Engineer: The target is a death domain-containing protein from Paraburkholderia, possibly just one domain of it: MSRQKIADELNELCLALFDGWCERRCVIPLAYLLHVWPIVDATQRSFKRLRDNLRDLECWHLNDLSDEDSGRIRYLLSVLSQQTGSVVSTSTN

The starting design is a 64-residue minibinder: MRRRRKLSSSAEEAWSRIRKLRPMFKEVLREAEGRDGEGRRELLEESAPEIRRRARLAILLLFS

Folding the sequences together gives this model.
Amino acid sequence: MSRQKIADELNELCLALFDGWCERRCVIPLAYLLHVWPIVDATQRSFKRLRDNLRDLECWHLNDLSDEDSGRIRYLLSVLSQQTGSVVSTSTN
Amino acid sequence: MRRRRKLSSSAEEAWSRIRKLRPMFKEVLREAEGRDGEGRRELLEESAPEIRRRARLAILLLFS
């Protein structure tokens, strides 16, 4: 799966968050999201920015997130971790 | 009384702009799915900066 396809998937997952926060008029979560979304290029920098903002949102504003929001954010962070947090230090014996 | 309504009117305008971004972006993602390779990137490069710019302006209105 190419990075571009992963970026497209991330953009769609974030759209679900966007939709819910617009409906509930949640300004703070939207500000966090819209600072880094949508992802235009599938670069480490773009993925890292999205990851960091979602982590900060969860860390500082957990009470503004529904259970469904938190579940989606956790999934997004899992995907982002695979794309950014995988330090390629494969050591063959 | 010249500043009483500025924020609530701006907030409603900002939310209206933010809501409009959703169908725009969803349509772009749909069209990108129908394309591959360079066509997808070209579409996103043309559409996403405009969406992001409008989103930034709308957020600024909410915080002002």
């Amino acid at each position: 799966m190419s990075r571009q396809k992963i970026a497209d998937e991330l953009n769609e997952l974030c759209l679900a968050l966007f939709d819910g926060w617009c409906e509930r008029r949640c300004v703070i979560p939207l500000a966090y999201l819209l600072h880094v979304w949508p992802i235009v290029d599938a670069t480490q920098r773009s993925f890292k920015r999205l990851r960091d903002n979602l982590r900060d949102l969860e860390c500082w504003h957990l009470n503004d997130l529904s259970d469904e929001d938190s579940g989606r954010i956790r999934y997004l962070l899992s995907v982002l971790s695979q794309q950014t947090g995988s330090v390629v230090s494969t050591s063959t014996n | 009384m010249r500043r009483r309504r500025k924020l609530s009117s701006s907030a409603e305008e900002a939310w209206s702009r933010i809501r409009k971004l959703r169908p725009m972006f969803k349509e772009v993602l749909r069209e990108a799915e129908g394309r591959d390779g360079e066509g997808r990137r070209e579409l996103l490069e043309e559409s996403a900066p405009e969406i992001r710019r409008r989103a930034r302006l709308a957020i600024l209105l909410l915080f002002s």

Where do they meet?

Analyst: The binder's two helices cover nonpolar target residues, including L15, F18, V27, L30, L34 and the W37 to V40 loop stretch, with charged D8, D19, R25 and D41 nearby. All structures and binding outcomes here are computed, not measured. Each mutant is compared with the baseline, the best design so far.

Engineer: P49→L would impair recognition of the target. True?

Analyst: Not true; predicted recognition improves, and the mutation is kept. Neither residue steadily touches the target, though binder L21 now meets target F18. Removing proline probably steadies the second helix.

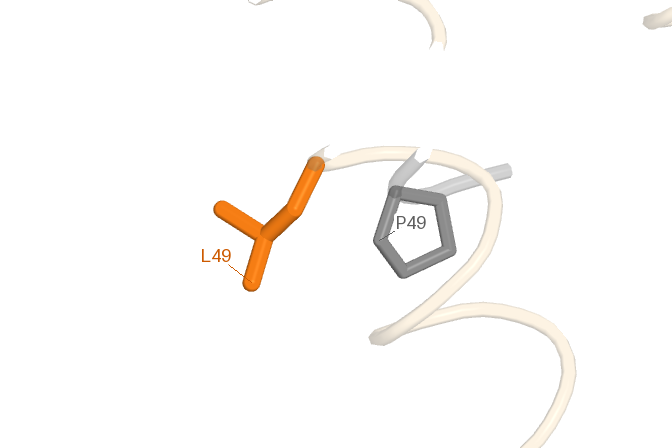
P49→L, with no target residue close enough to draw; close-ups show old side chains gray, new ones orange and target residues blue. Here and below, any dashes link polar atoms that lie close in one sampled model; some don't hold up in repeat predictions, and the text doesn't count them.

Engineer: Does I59→V confer improved recognition?

Analyst: No, predicted recognition worsens. Binder I59 rests against target A31, while valine makes no lasting contact. One carbon shorter, it seems unable to reach.

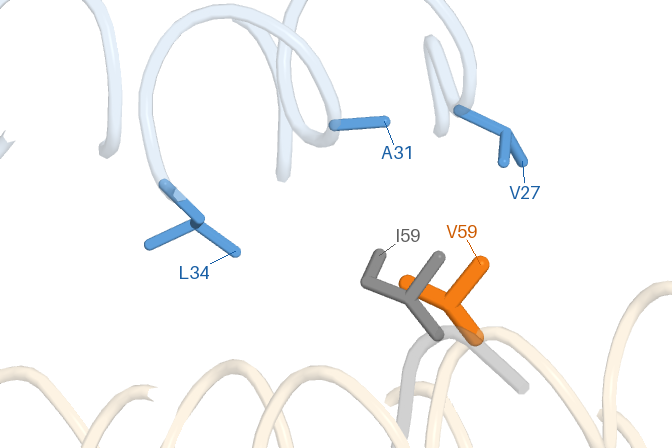
I59→V beside target V27, A31 and L34.

Engineer: Explain what F25→R does to binding.

Analyst: It impairs predicted binding. Binder F25 nestles among target N11, L15, W37 and P38; arginine retains only W37 and P38. A charge probably sits poorly on this largely nonpolar patch.

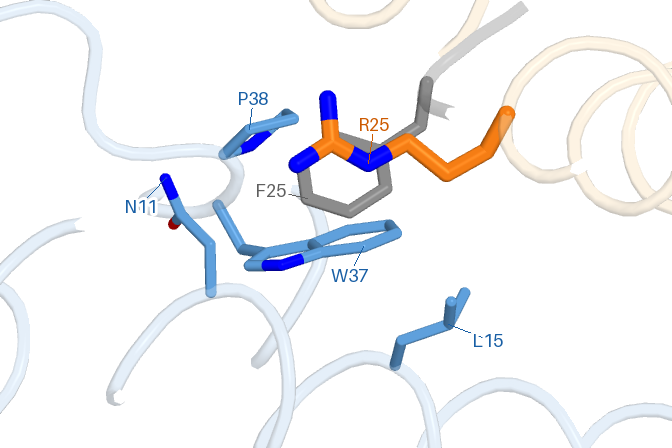
F25→R with target N11, L15, W37 and P38.

Engineer: Relative to the baseline, would R22→Y be expected to raise or lower binding?

Analyst: Raise it, most likely by a lot, so this becomes the baseline. Tyrosine gives up arginine's salt bridge to target D19 but still lies against L15, F18 and D19. Its ring may cover the nonpolar pair better. Elsewhere, binder R41 gains a salt bridge to target D41, and binder L49 reaches target V40.

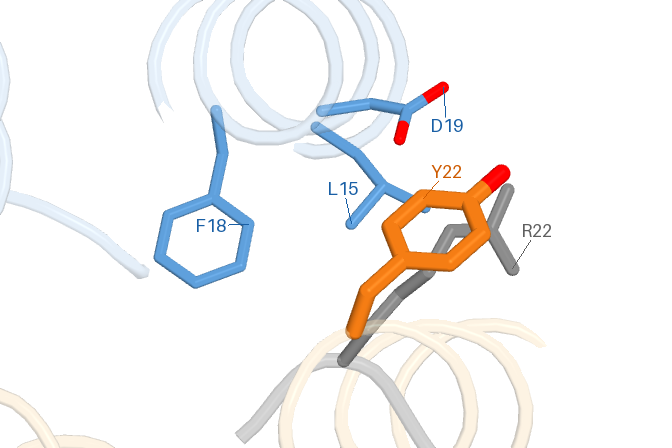
R22→Y against target L15, F18 and D19.

Engineer: L44→E would impair recognition. True?

Analyst: True, predicted recognition suffers badly. Binder L44 leans on target V40, and with glutamate no reliable binding arrangement emerges. Burying a carboxylate against valine is presumably costly.

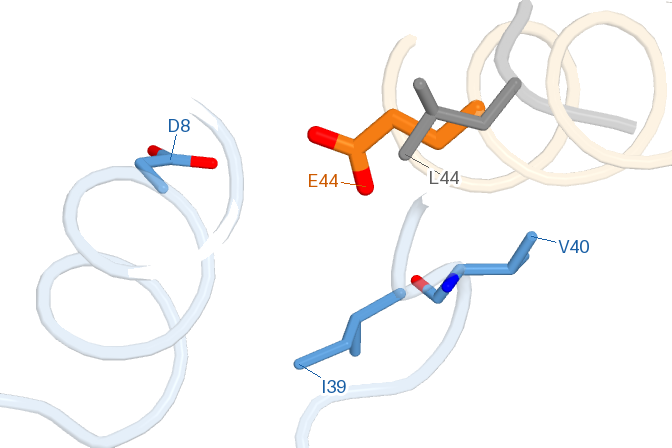
L44→E, laid onto the earlier pose, near target D8, I39 and V40.

Engineer: Does I59→W improve recognition?

Analyst: No, it is predicted to be much worse. Isoleucine touches target L30 in this baseline; tryptophan instead meets A31, Y32 and H35. The binder shifts, and its Y22 and K26 leave target L15. Taken with the valine result, this suggests a space that fits isoleucine closely.

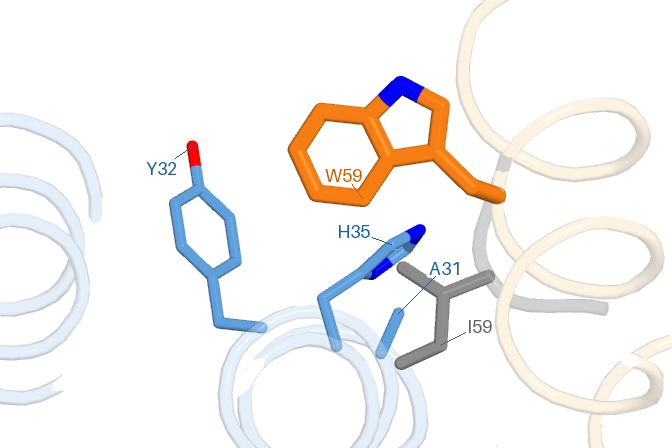
I59→W with target A31, Y32 and H35, the old binder laid onto the new pose.

Engineer: Explain what K20→I with E33→S does to binding.

Analyst: The pair enhances predicted binding, and both are carried forward. Binder position 20 has no consistent target contact either way. Binder E33 sits close to the like-charged target D8, and serine keeps the contact without the charge. Relieved repulsion is plausible, but the mutations' contributions cannot be separated.

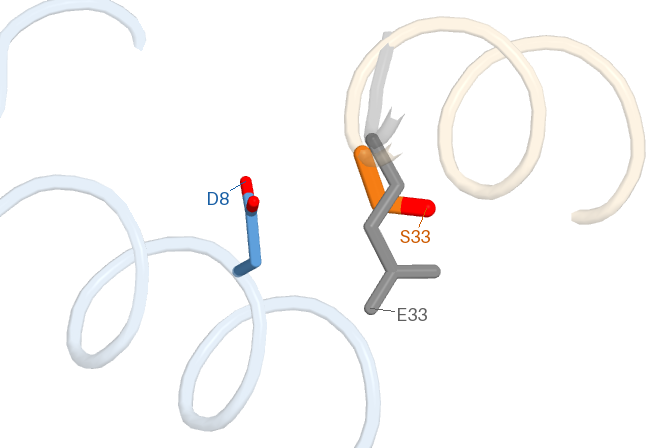
E33→S beside target D8.

Engineer: Would A48→L with L49→A be expected to raise or lower binding?

Analyst: Lower it, most likely steeply. Binder position 48 touches target P38 with either side chain, but alanine at 49 loses target V40. Binder R56 also drops its hydrogen bond to target H35. Crowding at 48, lost packing at 49, or both could be responsible.

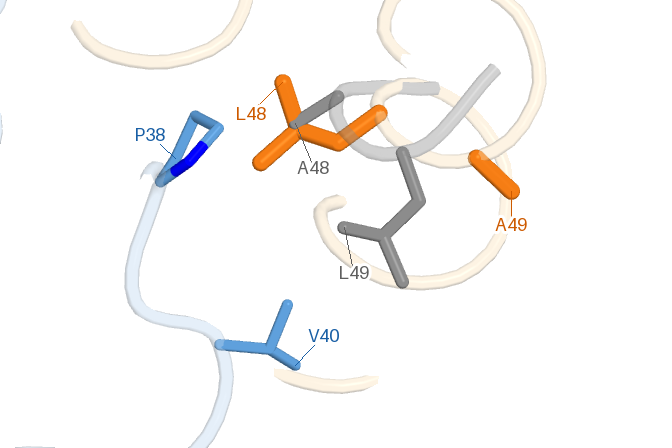
A48→L and L49→A with target P38 and V40.

Engineer: Y22→M, R41→Q and R52→H together would impair recognition. True?

Analyst: True, and the predicted loss is large. Methionine keeps target F18 and D19 but loses L15. Glutamine only grazes target V40 and D41, without arginine's salt bridge. Histidine stays on target L34 and hydrogen-bonds to its backbone, but leaves P38. Any of these could contribute.

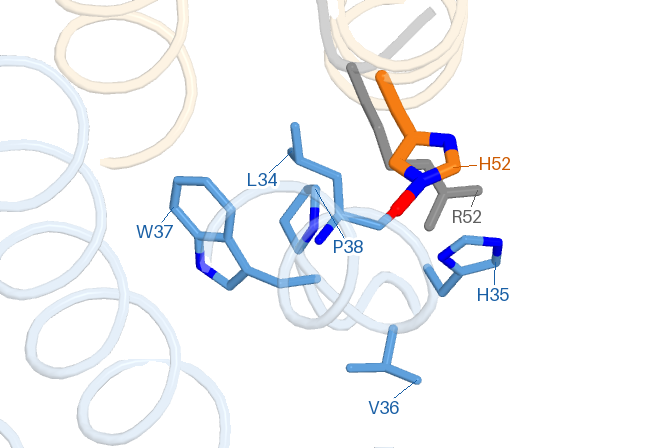
R52→H beside target residues L34 through P38.

Engineer: Do D36→Q, R40→K and L49→A confer improved recognition?

Analyst: No, predicted recognition falls sharply. Binder D36 only brushes target Q4, so glutamine has little to lose. Binder R40, however, lies against Q4, forms a salt bridge with target D8 and hydrogen-bonds to the target's V40 backbone. Lysine keeps none of this despite its charge, perhaps for lack of arginine's branched hydrogen-bonding tip. Alanine at 49 again loses V40, so the blame is uncertain.

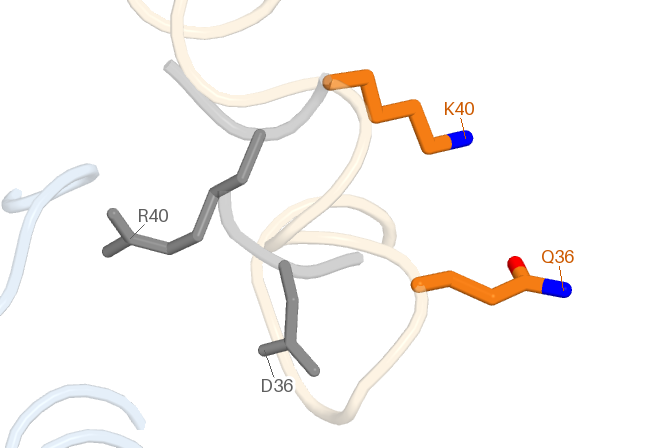
R40→K and D36→Q, the old binder laid onto the new pose, with no target residue close enough to draw.

Engineer: Explain what F25→M does to binding.

Analyst: It leaves predicted binding about unchanged, and the baseline keeps phenylalanine. Methionine holds target W37 and P38, trading F18 and L34 for L15. Set beside the arginine mutant, this suggests that nonpolar bulk matters more here than a ring.

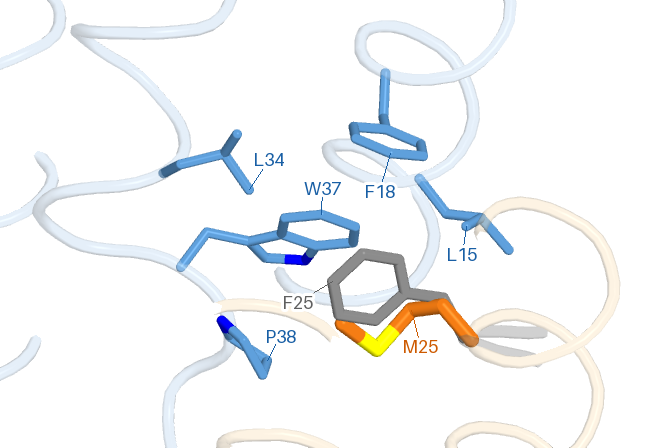
F25→M among target L15, F18, L34, W37 and P38.

Engineer: Would L29→G with F63→I be expected to raise or lower binding?

Analyst: Lower it, most likely severely. Binder L29 touches target N11, L15, W37 and P38, all lost with glycine, which may also loosen the helix. Binder F63 covers target V27 and I28, whereas isoleucine scarcely reaches V27. The whole binder shifts, and neither mutation can be singled out.

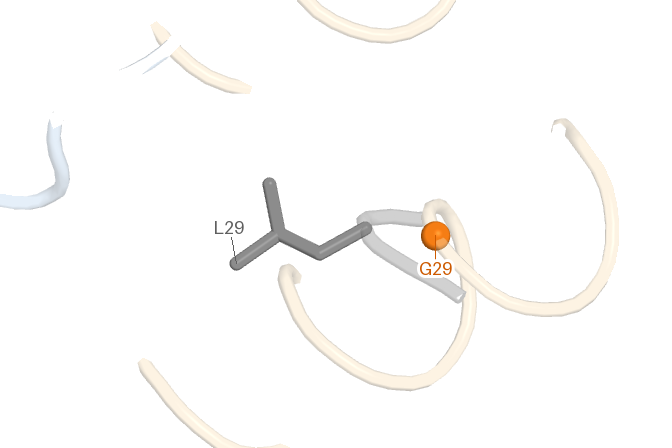
L29→G, the old binder laid onto the new pose, with no target residue close enough to draw.

Engineer: L29→M would impair recognition. True?

Analyst: True, predicted recognition is far poorer. Methionine keeps target N11 and P38 but loses L15 and W37. Being nonpolar is apparently not enough; leucine's branched shape seems to fill this spot better.

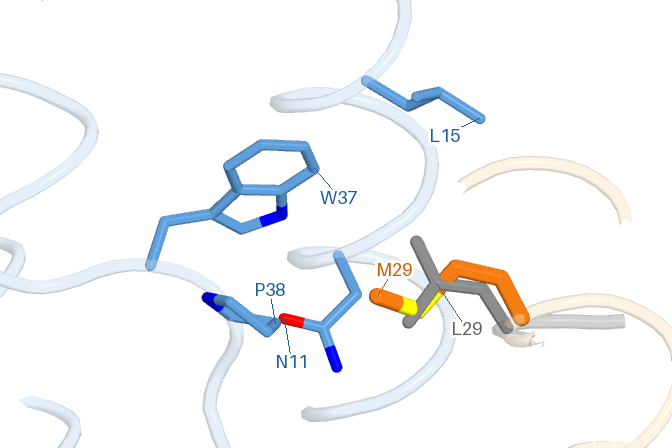
L29→M with target N11, L15, W37 and P38.

Engineer: Do R41→T and E45→I improve recognition?

Analyst: No, predicted recognition worsens greatly. Threonine loses the salt bridge to target D41. Isoleucine settles on target V40, which glutamate hardly reaches, but binder L44 loses V40 and binder R40 loses its hydrogen bond there. The new contact may displace more useful ones, though the missing salt bridge could matter as much.

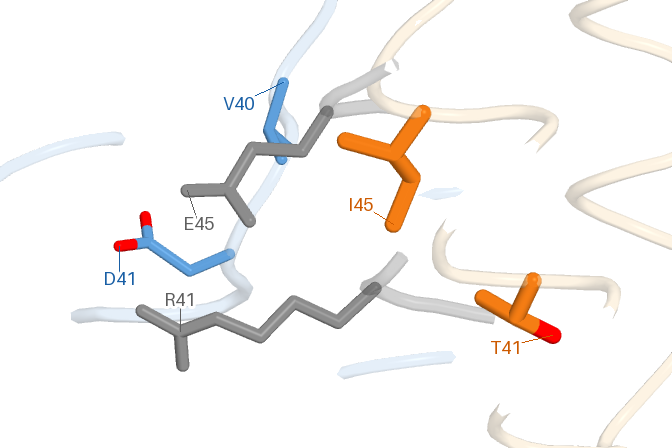
E45→I and R41→T with target V40 and D41.

Engineer: Explain what L29→N with R41→N does to binding.

Analyst: It impairs predicted binding severely, leaving no dependable model of the complex. The mutant gives up both the leucine against target L15 and W37 and the arginine paired with target D41. Short, polar asparagine is probably a poor substitute for either.

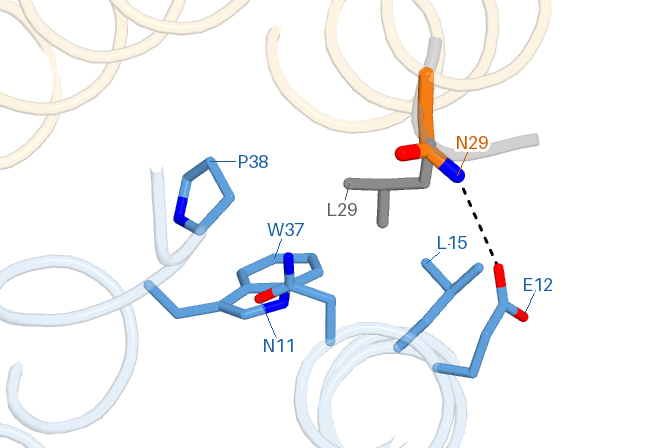
L29→N near target N11, E12, L15, W37 and P38.

Engineer: Would W15→L be expected to raise or lower binding?

Analyst: Lower it, most likely by a wide margin. Binder W15 spans target R25, V27 and L30; leucine misses L30. Binder L7, I18 and R19 pick up contacts, but these apparently cannot replace the broad ring.

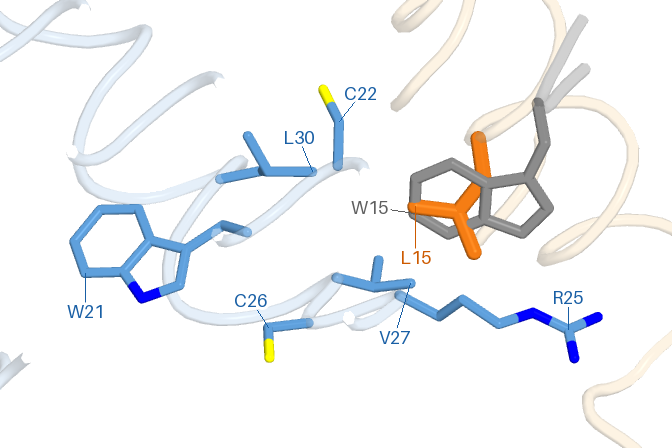
W15→L with target W21, C22, R25, C26, V27 and L30.

Engineer: I18→L, A48→G and F63→Q together would impair recognition. True?

Analyst: Not true; predicted recognition improves, and all three join the baseline. Binder position 18 switches from target C22 to F18, a natural partner for leucine. Glycine has less contact with target P38 than alanine does, and glutamine keeps target V27 but loses I28. The leucine may help, but the contacts do not clearly explain the gain.

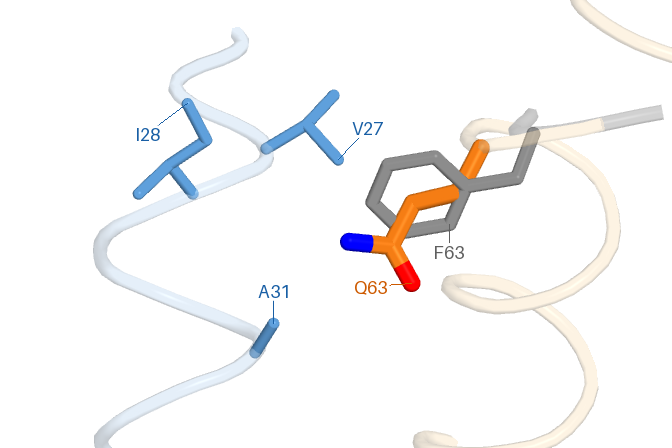
F63→Q beside target V27, I28 and A31.

Engineer: Does E12→Q confer improved recognition?

Analyst: No; predicted recognition is essentially unaffected, so glutamate stays. Glutamine loses the salt bridge to target R25, which suggests that this pairing adds little, perhaps because water competes for both charges.

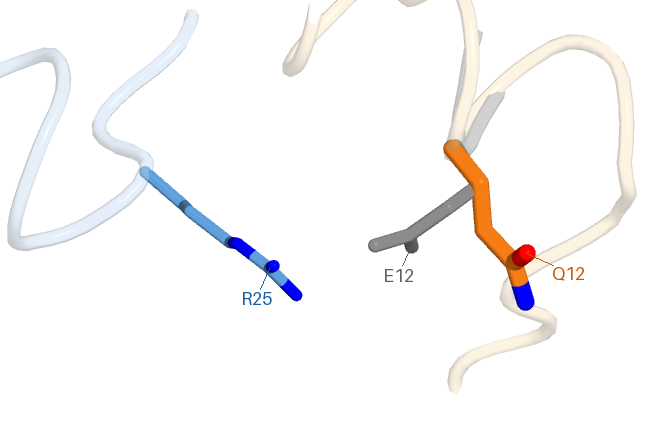
E12→Q beside target R25.

Engineer: Explain what G37→F, G48→D and L62→M do to binding.

Analyst: They impair predicted binding heavily, with no credible docked arrangement. In the baseline, the binder's G37 backbone hydrogen-bonds to target Q4, G48 skims target P38, and L62 rests on target V27. A bulky ring might distort the start of the second helix, and aspartate might put a charge against P38, but no single cause is established.

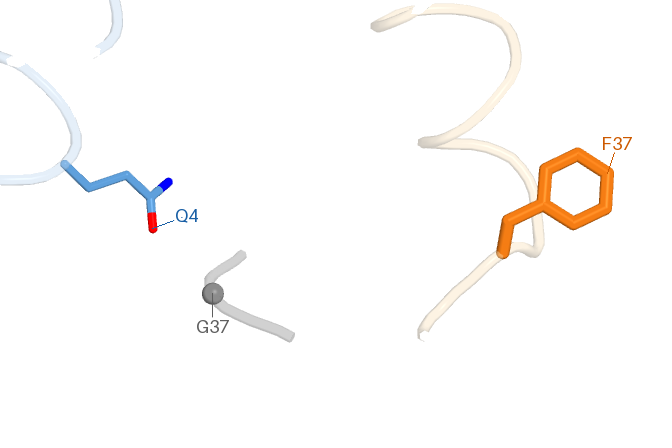
G37→F, laid onto the earlier pose, near target Q4.

Engineer: Which design is best overall?

Analyst: The one carrying I18→L, K20→I, R22→Y, E33→S, A48→G, P49→L and F63→Q. Its interface is confidently modelled, and it is predicted to bind far better than the start: MRRRRKLSSSAEEAWSRLRILYPMFKEVLREASGRDGEGRRELLEESGLEIRRRARLAILLLQS

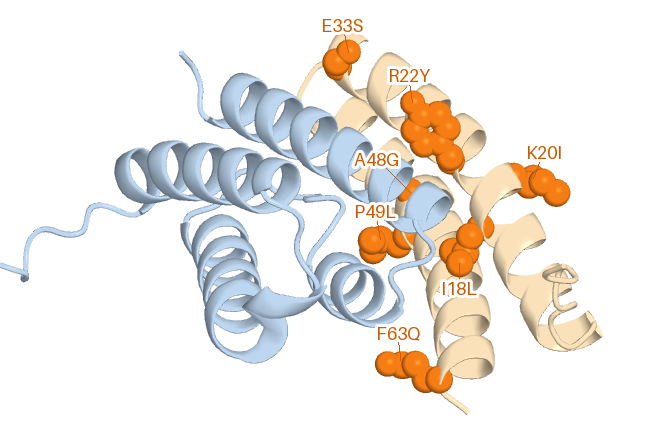
The final complex, with the target pale blue, the binder pale orange and side chains that differ from the start as orange spheres.

Engineer: What does this target want from a binder?

Analyst: The predictions favor well-fitted nonpolar packing. On the binder's first helix, that means W15 across target R25, V27 and L30; Y22 over target L15 and F18; phenylalanine or methionine at 25 against target W37 and P38; and leucine at 29 against target L15 and W37. On the second, they favor L44 and L49 at target V40, and isoleucine at 59 by target L30 and A31.

Evidence from combined mutations, which is less certain, supports binder R40 facing target D8, binder R41 near target D41, a neutral residue at 33 and a small one at 48. Salt bridges are not all needed: those to target D19 and R25 appear dispensable.

The predictions disfavor arginine at binder position 25, glutamate at 44, proline at 49, a smaller side chain at 15, replacing leucine at 29, and either shrinking or enlarging isoleucine at 59.